Engineer: The target is a Bacillota protein containing a glycosyl hydrolase family 36 C-terminal domain. Where does our 63-residue minibinder sit on it?

Target, possibly a single domain: MLYYCPQIWCSDDTDAHERTFIQYGTSFFYPVSAVGSHVSAVPNHQTGRSTSIETRGTVAMAGSFGYELDLNTLSEEEKREVAKQIRTYKEYQPLIHNGLYYRLSNPHKENMAVWEFVSQDRKEVLVQGVVFRAKPNTLRIRIRLAGLEEGMYEVLGTGETYTGKALMTGGILLPKVIGDDMSFEIHLKKK

Starting binder: SREDAFKELMEYIEDLIRNFGKEGKKILKRIARRDKDFFKNYDLSEADIEYFVRLAKFILANQ

In silico complex, binder last:
């Protein structure tokens, strides 16, 4: 059982929306870093779905990150996003590969897939996810974090601060949902 | 305990949302303006009071 090859269950060309479900299931048995995960072309050859380069990148980072697409087909804006993703992954790689992994939502029951990496010393937190469908007249989603400790955490970029208790018991607001299959991330460091 | 107080207030606010009415809205407005008489009943840090103030303001803005 422990030597079962995960490559049989995960394709490099998997549609990003569908991969969130595969990742959720696979994460119960394997570290996400042991699974190949690539940004591939759209429309996806199996589903016909077109997800943004941002979403494909966010989903692919929860794995052995790479690209399987023709860069010449990308817009200048998309090329800038790819460059950002490569820099960002290098920064996140120790956390993704060596951190504690938490499933914050069940994509089979909820309108989102949300996961969390927490450093072993619990001082760095990366929340990433995909909200599947934008819906009219909905409040911003609030999600509880896991694996934190007492003390103050700061959201990088905004500077907002929260106690670990508040993040785990009350939760944190996700960005406003715009469009379908919208990716997001929240990066926190303990002060 | 402060941990019990945070959980109690969070559960109270969640109940107000589920049963939202005129009285619930008044309570949320007290929380949003950081009403001293309201918060004296909870053993909360200043950081956690700020959390609930922001939460109440958010709920009121989205009604």
């Amino acid at each position: 059982m422990l030597y079962y090859c995960p490559q049989i269950w995960c394709s490099d060309d998997t549609d990003a929306h569908e991969r969130t479900f595969i990742q959720y299931g696979t994460s119960f048995f394997y570290p996400v870093s042991a699974v190949g995960s690539h940004v591939s072309a759209v429309p996806n050859h199996q589903t016909g779905r077109s997800t943004s380069i941002e979403t494909r990148g966010t989903v692919a980072m929860a794995g052995s990150f790479g690209y399987e697409l023709d860069l010449n087909t990308l817009s200048e804006e998309e090329k800038r996003e790819v460059a950002k993703q490569i820099r960002t992954y290098k920064e996140y790689q120790p956390l993704i590969h060596n951190g504690l992994y938490y499933r914050l939502s069940n994509p089979h029951k909820e309108n989102m897939a949300v996961w969390e990496f927490v450093s072993q010393d619990r001082k760095e937190v990366l929340v990433q996810g995909v909200v599947f469908r934008a819906k009219p007249n909905t409040l911003r989603i609030r999600i509880r974090l896991a694996g934190l400790e007492e003390g103050m955490y700061e959201v990088l970029g905004t500077g907002e601060t929260y106690t670990g208790k508040a993040l785990m018991t009350g939760g944190i607001l996700l960005p406003k949902v715009i469009g379908d299959d919208m990716s997001f991330e929240i990066h926190l460091k303990k002060k | 305990s402060r941990e019990d107080a945070f959980k109690e207030l969070m559960e109270y606010i969640e109940d107000l949302i589920r049963n939202f009415g005129k009285e619930g809205k008044k309570i949320l407005k007290r929380i949003a303006r950081r009403d001293k008489d309201f918060f004296k009943n909870y053993d909360l840090s200043e950081a956690d009071i700020e959390y609930f103030v922001r939460l109440a303001k958010f709920i009121l803005a989205n009604q």

Analyst: On a patch of helix, strands and loops that mixes nonpolar surface with positive charges. All structures and binding effects here are computed, not measured.

Engineer: Does D48E make this a weaker binder?

Analyst: Yes, far weaker in the prediction. In helix 4, binder D48 hydrogen-bonds to target T163 and forms a salt bridge with K165. The candidate cannot be placed reliably. Glutamate keeps the charge, so its extra length may be the problem.

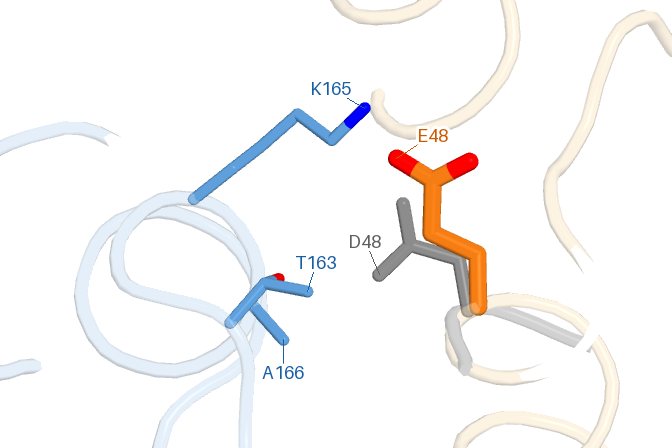
D48E overlaid on the parent's pose near T163, K165 and A166, with the old side chain gray, the new orange and target residues blue. The close-ups each come from a single predicted structure, whose polar contacts are dashed; a bond that most other predictions lack is treated as absent in the text.

Engineer: How does binding shift, if at all, with M10Q?

Analyst: Predicted binding drops sharply. Binder M10, in helix 1, rests against target G170, and glutamine leaves no dependable pose. A polar amide probably suits that close packing poorly.

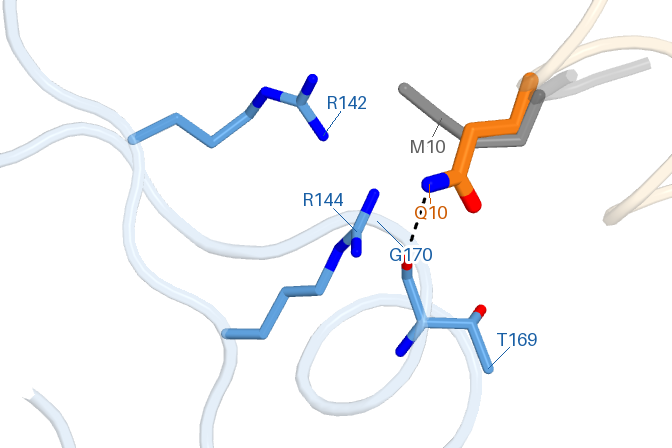
M10Q with target R142, R144, T169 and G170.

Engineer: Is the candidate with R2V and E14M a weaker or stronger partner?

Analyst: Much weaker, as modelled, with uncertain placement. In helix 1, binder R2 only grazes target K165, while E14 pairs with target R144. Losing that salt bridge is a plausible cause, but neither substitution is isolated.

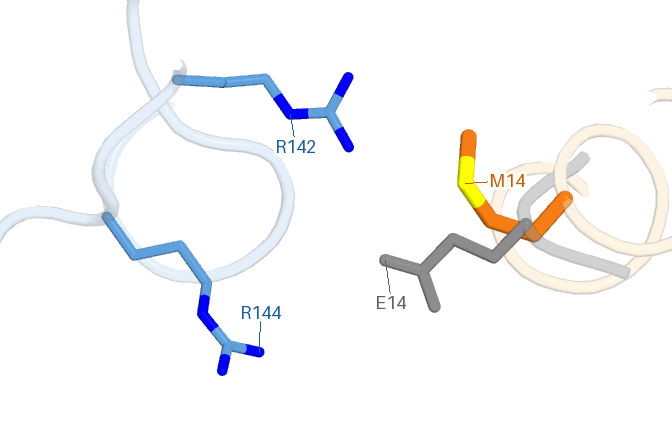
E14M with target R142 and R144.

Engineer: Will the target be bound less tightly after R54V?

Analyst: Yes, far less tightly by prediction. Binder R54, in helix 4, hydrogen-bonds to the backbone of target T161 and lies against Y162. Valine lacks both the reach and the side-chain donor, and no convincing complex emerges.

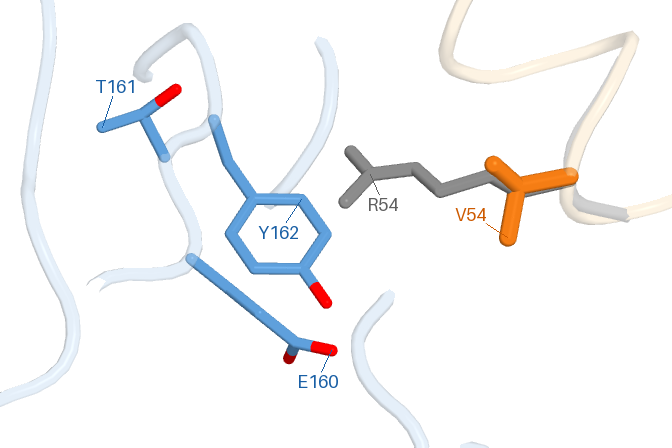
R54V overlaid on the parent's pose near target E160, T161 and Y162.

Engineer: Do K25R and Y51L weaken the binder?

Analyst: Yes, predicted binding is far weaker and the pose unresolved. Binder K25, in helix 2, has no lasting target contact. Y51, in helix 4, packs against target Y162, A166 and G170 and hydrogen-bonds to the backbone of G170 and G171. Losing its ring and hydroxyl seems the likelier cause.

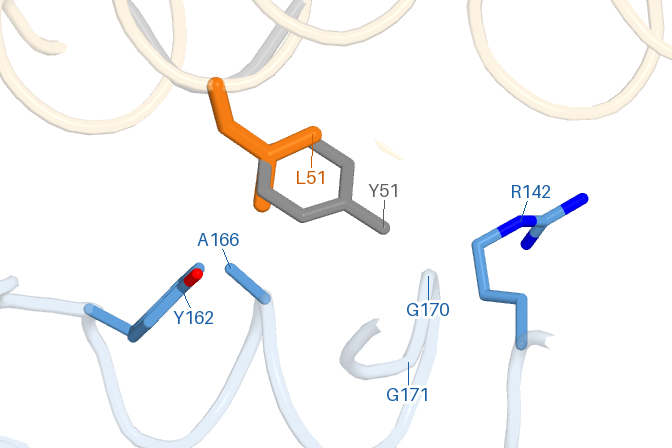
Y51L overlaid on the parent's pose near target Y162, A166, G170 and G171.

Engineer: Does binding shift with M10L?

Analyst: Not appreciably in the prediction, so the parent sequence stays. Packing against target G170 gives way to glancing contact with R142, T169 and G170. Binder E14 loses its bridge to target R144, while binder K7 gains packing against target T169, perhaps compensating.

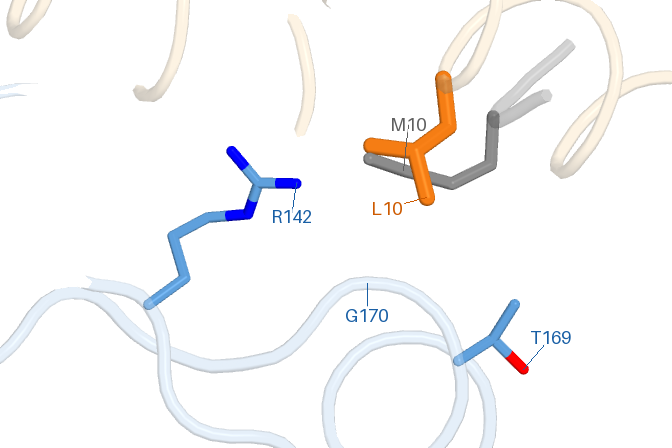
M10L with target R142, T169 and G170.

Engineer: Is the R54Y candidate a weaker or stronger partner?

Analyst: Far weaker, the prediction suggests, with no trustworthy pose. Tyrosine is large, but apparently bulk cannot replace arginine's flexible reach to the backbone of target T161.

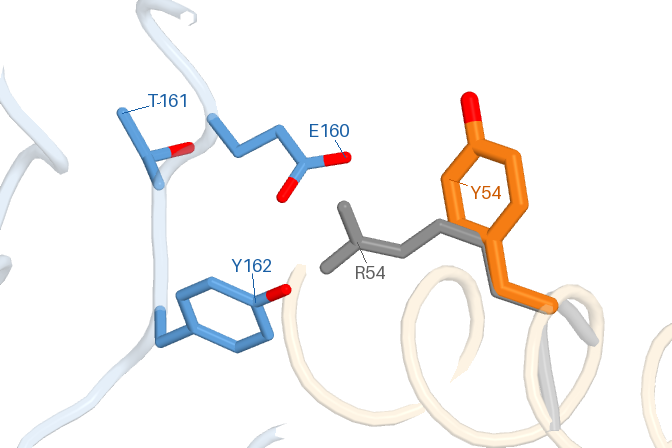
R54Y overlaid on the parent's pose near target E160, T161 and Y162.

Engineer: Will the target be held less tightly after F6Y and E14K?

Analyst: Yes, much less tightly as computed, and placement is unreliable. Binder F6, in helix 1, nestles against target K165, A166, T169 and G170, where a hydroxyl may not fit. E14K puts a positive charge where target R144 had an acidic partner. Either could be responsible.

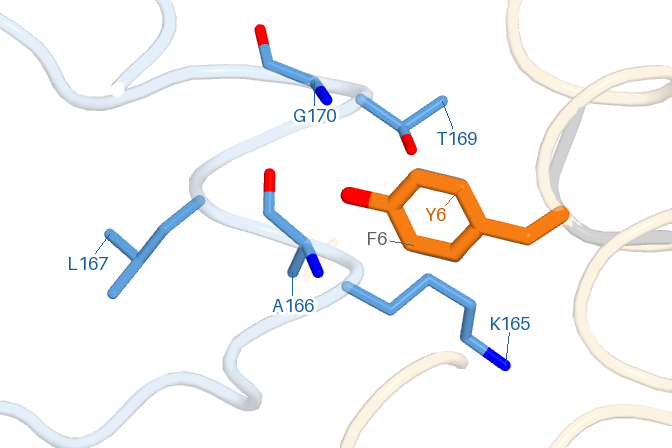
F6Y overlaid on the parent's pose near target K165, A166, T169 and G170.

Engineer: Does F6M make it a weaker binder?

Analyst: Yes, it is predicted to be weaker, without a settled pose. Flexible methionine probably cannot reproduce the flat ring's packing against the target helix.

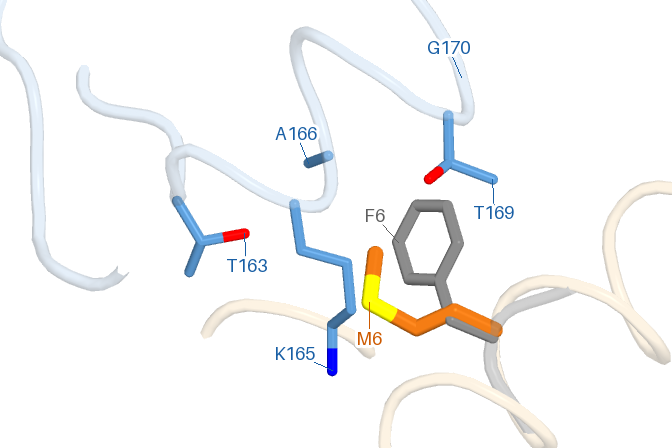
F6M overlaid on the parent's pose near target K165, A166, T169 and G170.

Engineer: How does binding respond to F58D?

Analyst: It shifts upward in the prediction, and this becomes the parent sequence. Binder F58, in helix 4, leans on target R140 and L173. Aspartate keeps the L173 contact and forms a salt bridge with R140, so charge pairing likely helps. Binder I17 also gains packing against target L139.

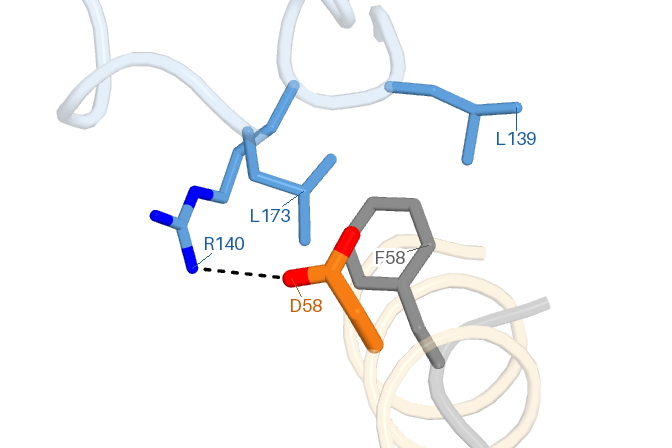
F58D with target L139, R140 and L173.

Engineer: Is the candidate with K7E and M10F weaker or stronger?

Analyst: Weaker, as modelled. In helix 1, binder E7 keeps lysine's contact with target T169 and adds a salt bridge to K165. Binder F10 still meets target G170, but E14 loses its bridge to target R144. The larger ring may disturb that pairing, though the substitutions' effects cannot be separated.

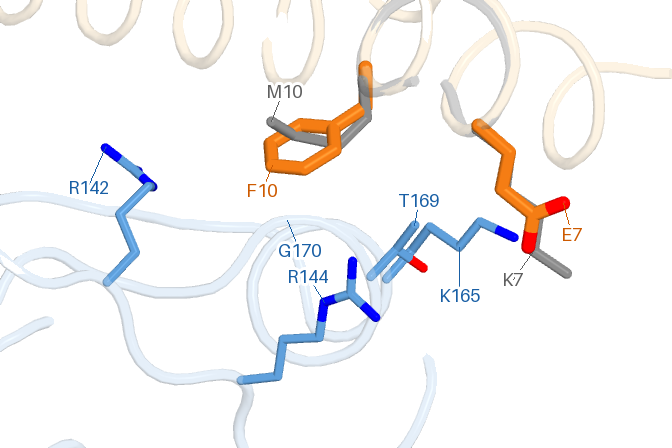
K7E and M10F with target R144, K165, T169 and G170.

Engineer: Will the target be bound less tightly after M10I and N41K?

Analyst: No, more tightly by prediction, and both enter the parent sequence. Binder I10 sits against target G170 as methionine does, and position 41, in helix 3, has no consistent target contact either way. The contacts don't explain the gain.

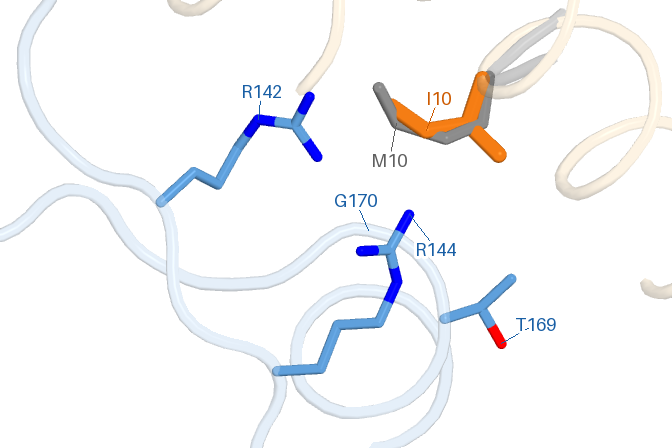
M10I with target R142, R144, T169 and G170.

Engineer: Do D48E and N62Y weaken binding?

Analyst: Yes, it is expected to weaken. In helix 4, binder position 62 goes from brushing target L139 and R140 to packing against them and T138. Binder E48 keeps the bridge to target K165 but loses the T163 hydrogen bond. Given how D48E fares alone, that loss probably matters.

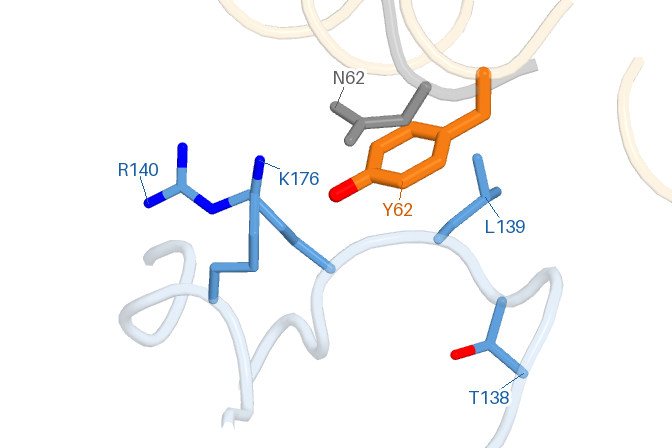
N62Y with target T138, L139, R140 and K176.

Engineer: Which way, if any, does binding move with A47P and I59G?

Analyst: Steeply downward in the prediction, with no reliable pose. Binder A47 packs against target M152, and I59 skims target L139. Proline and glycine both tend to destabilize helices, so either might disrupt helix 4.

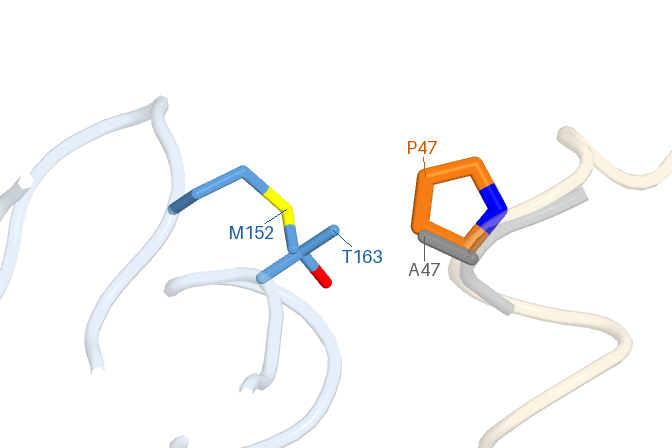
A47P with target M152 and T163.

Engineer: Is F6M on the current parent sequence a weaker or stronger partner?

Analyst: Weaker, it appears from the prediction. Methionine keeps the ring's packing against target A166 but gives up K165, T169 and G170. Binder I10 picks up T169, apparently without making up the loss.

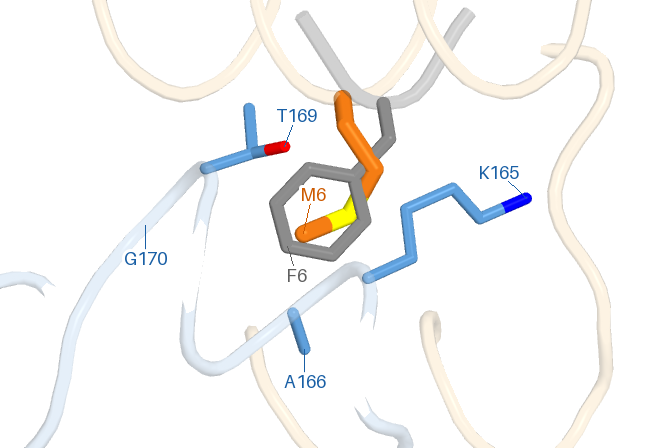
F6M with target K165, A166, T169 and G170.

Engineer: Will the target be held less tightly after R2E and D4E?

Analyst: No, more tightly as computed, and both join the parent sequence. In helix 1, binder position 2 still only grazes target K165, and position 4 still makes no stable contact. Extra negative charge near K165 might help, but the contacts show no clear cause.

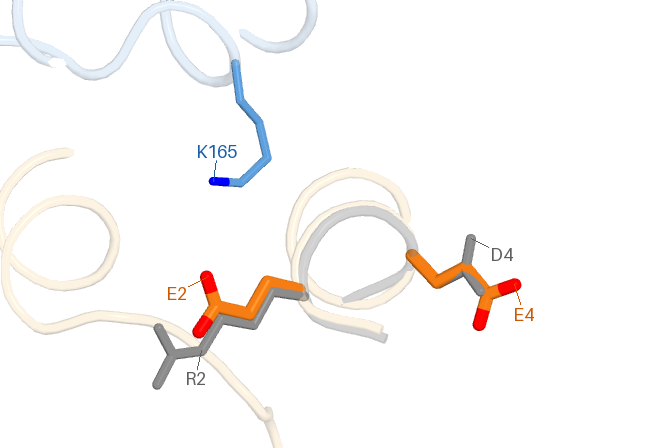
R2E and D4E with target K165.

Engineer: Do F6M and I59V make this a weaker binder?

Analyst: Yes, far weaker by prediction. Binder M6 retains target K165 and A166 but loses T169 and G170, while binder I10 gains T169. V59, like isoleucine, just brushes target L139. F6M probably contributes, as it hurts alone, but the contacts don't explain the larger drop.

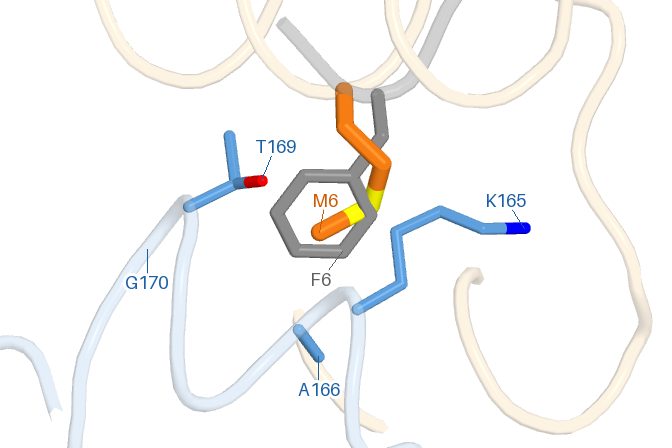
F6M with target K165, A166, T169 and G170.

Engineer: Which design comes out best overall?

Analyst: The one carrying R2E, D4E, M10I, N41K and F58D. It is predicted to bind far better than the start, with a confidently modelled interface.

Its sequence: SEEEAFKELIEYIEDLIRNFGKEGKKILKRIARRDKDFFKKYDLSEADIEYFVRLAKDILANQ

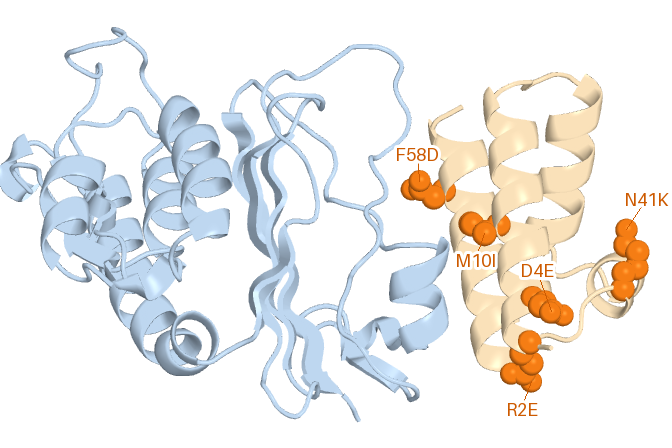
The final complex, with the target pale blue, the binder pale orange and side chains that differ from the start as orange spheres.

Engineer: What does this target want from a binder?

Analyst: The predictions favor close packing around target A166 and G170, supplied by binder helices 1 and 4. That means phenylalanine at 6, a nonpolar, nonaromatic residue such as isoleucine at 10, and probably tyrosine at 51 for its ring and hydrogen bonds. Binder I17 and A47 add nonpolar contact with target L139 and M152.

Around that core, they favor acids facing the target's positive charges: binder E14 with target R142 and R144, D58 with target R140, and the short D48 with target K165 and neighboring T163. Binder position 54 prefers arginine, which reaches the backbone of target T161.

They disfavor methionine at 6, glutamine at 10, glutamate at 48, and valine or tyrosine at 54. Less certainly, because those substitutions come in pairs, they argue against removing the acid at 14 or putting proline or glycine into helix 4.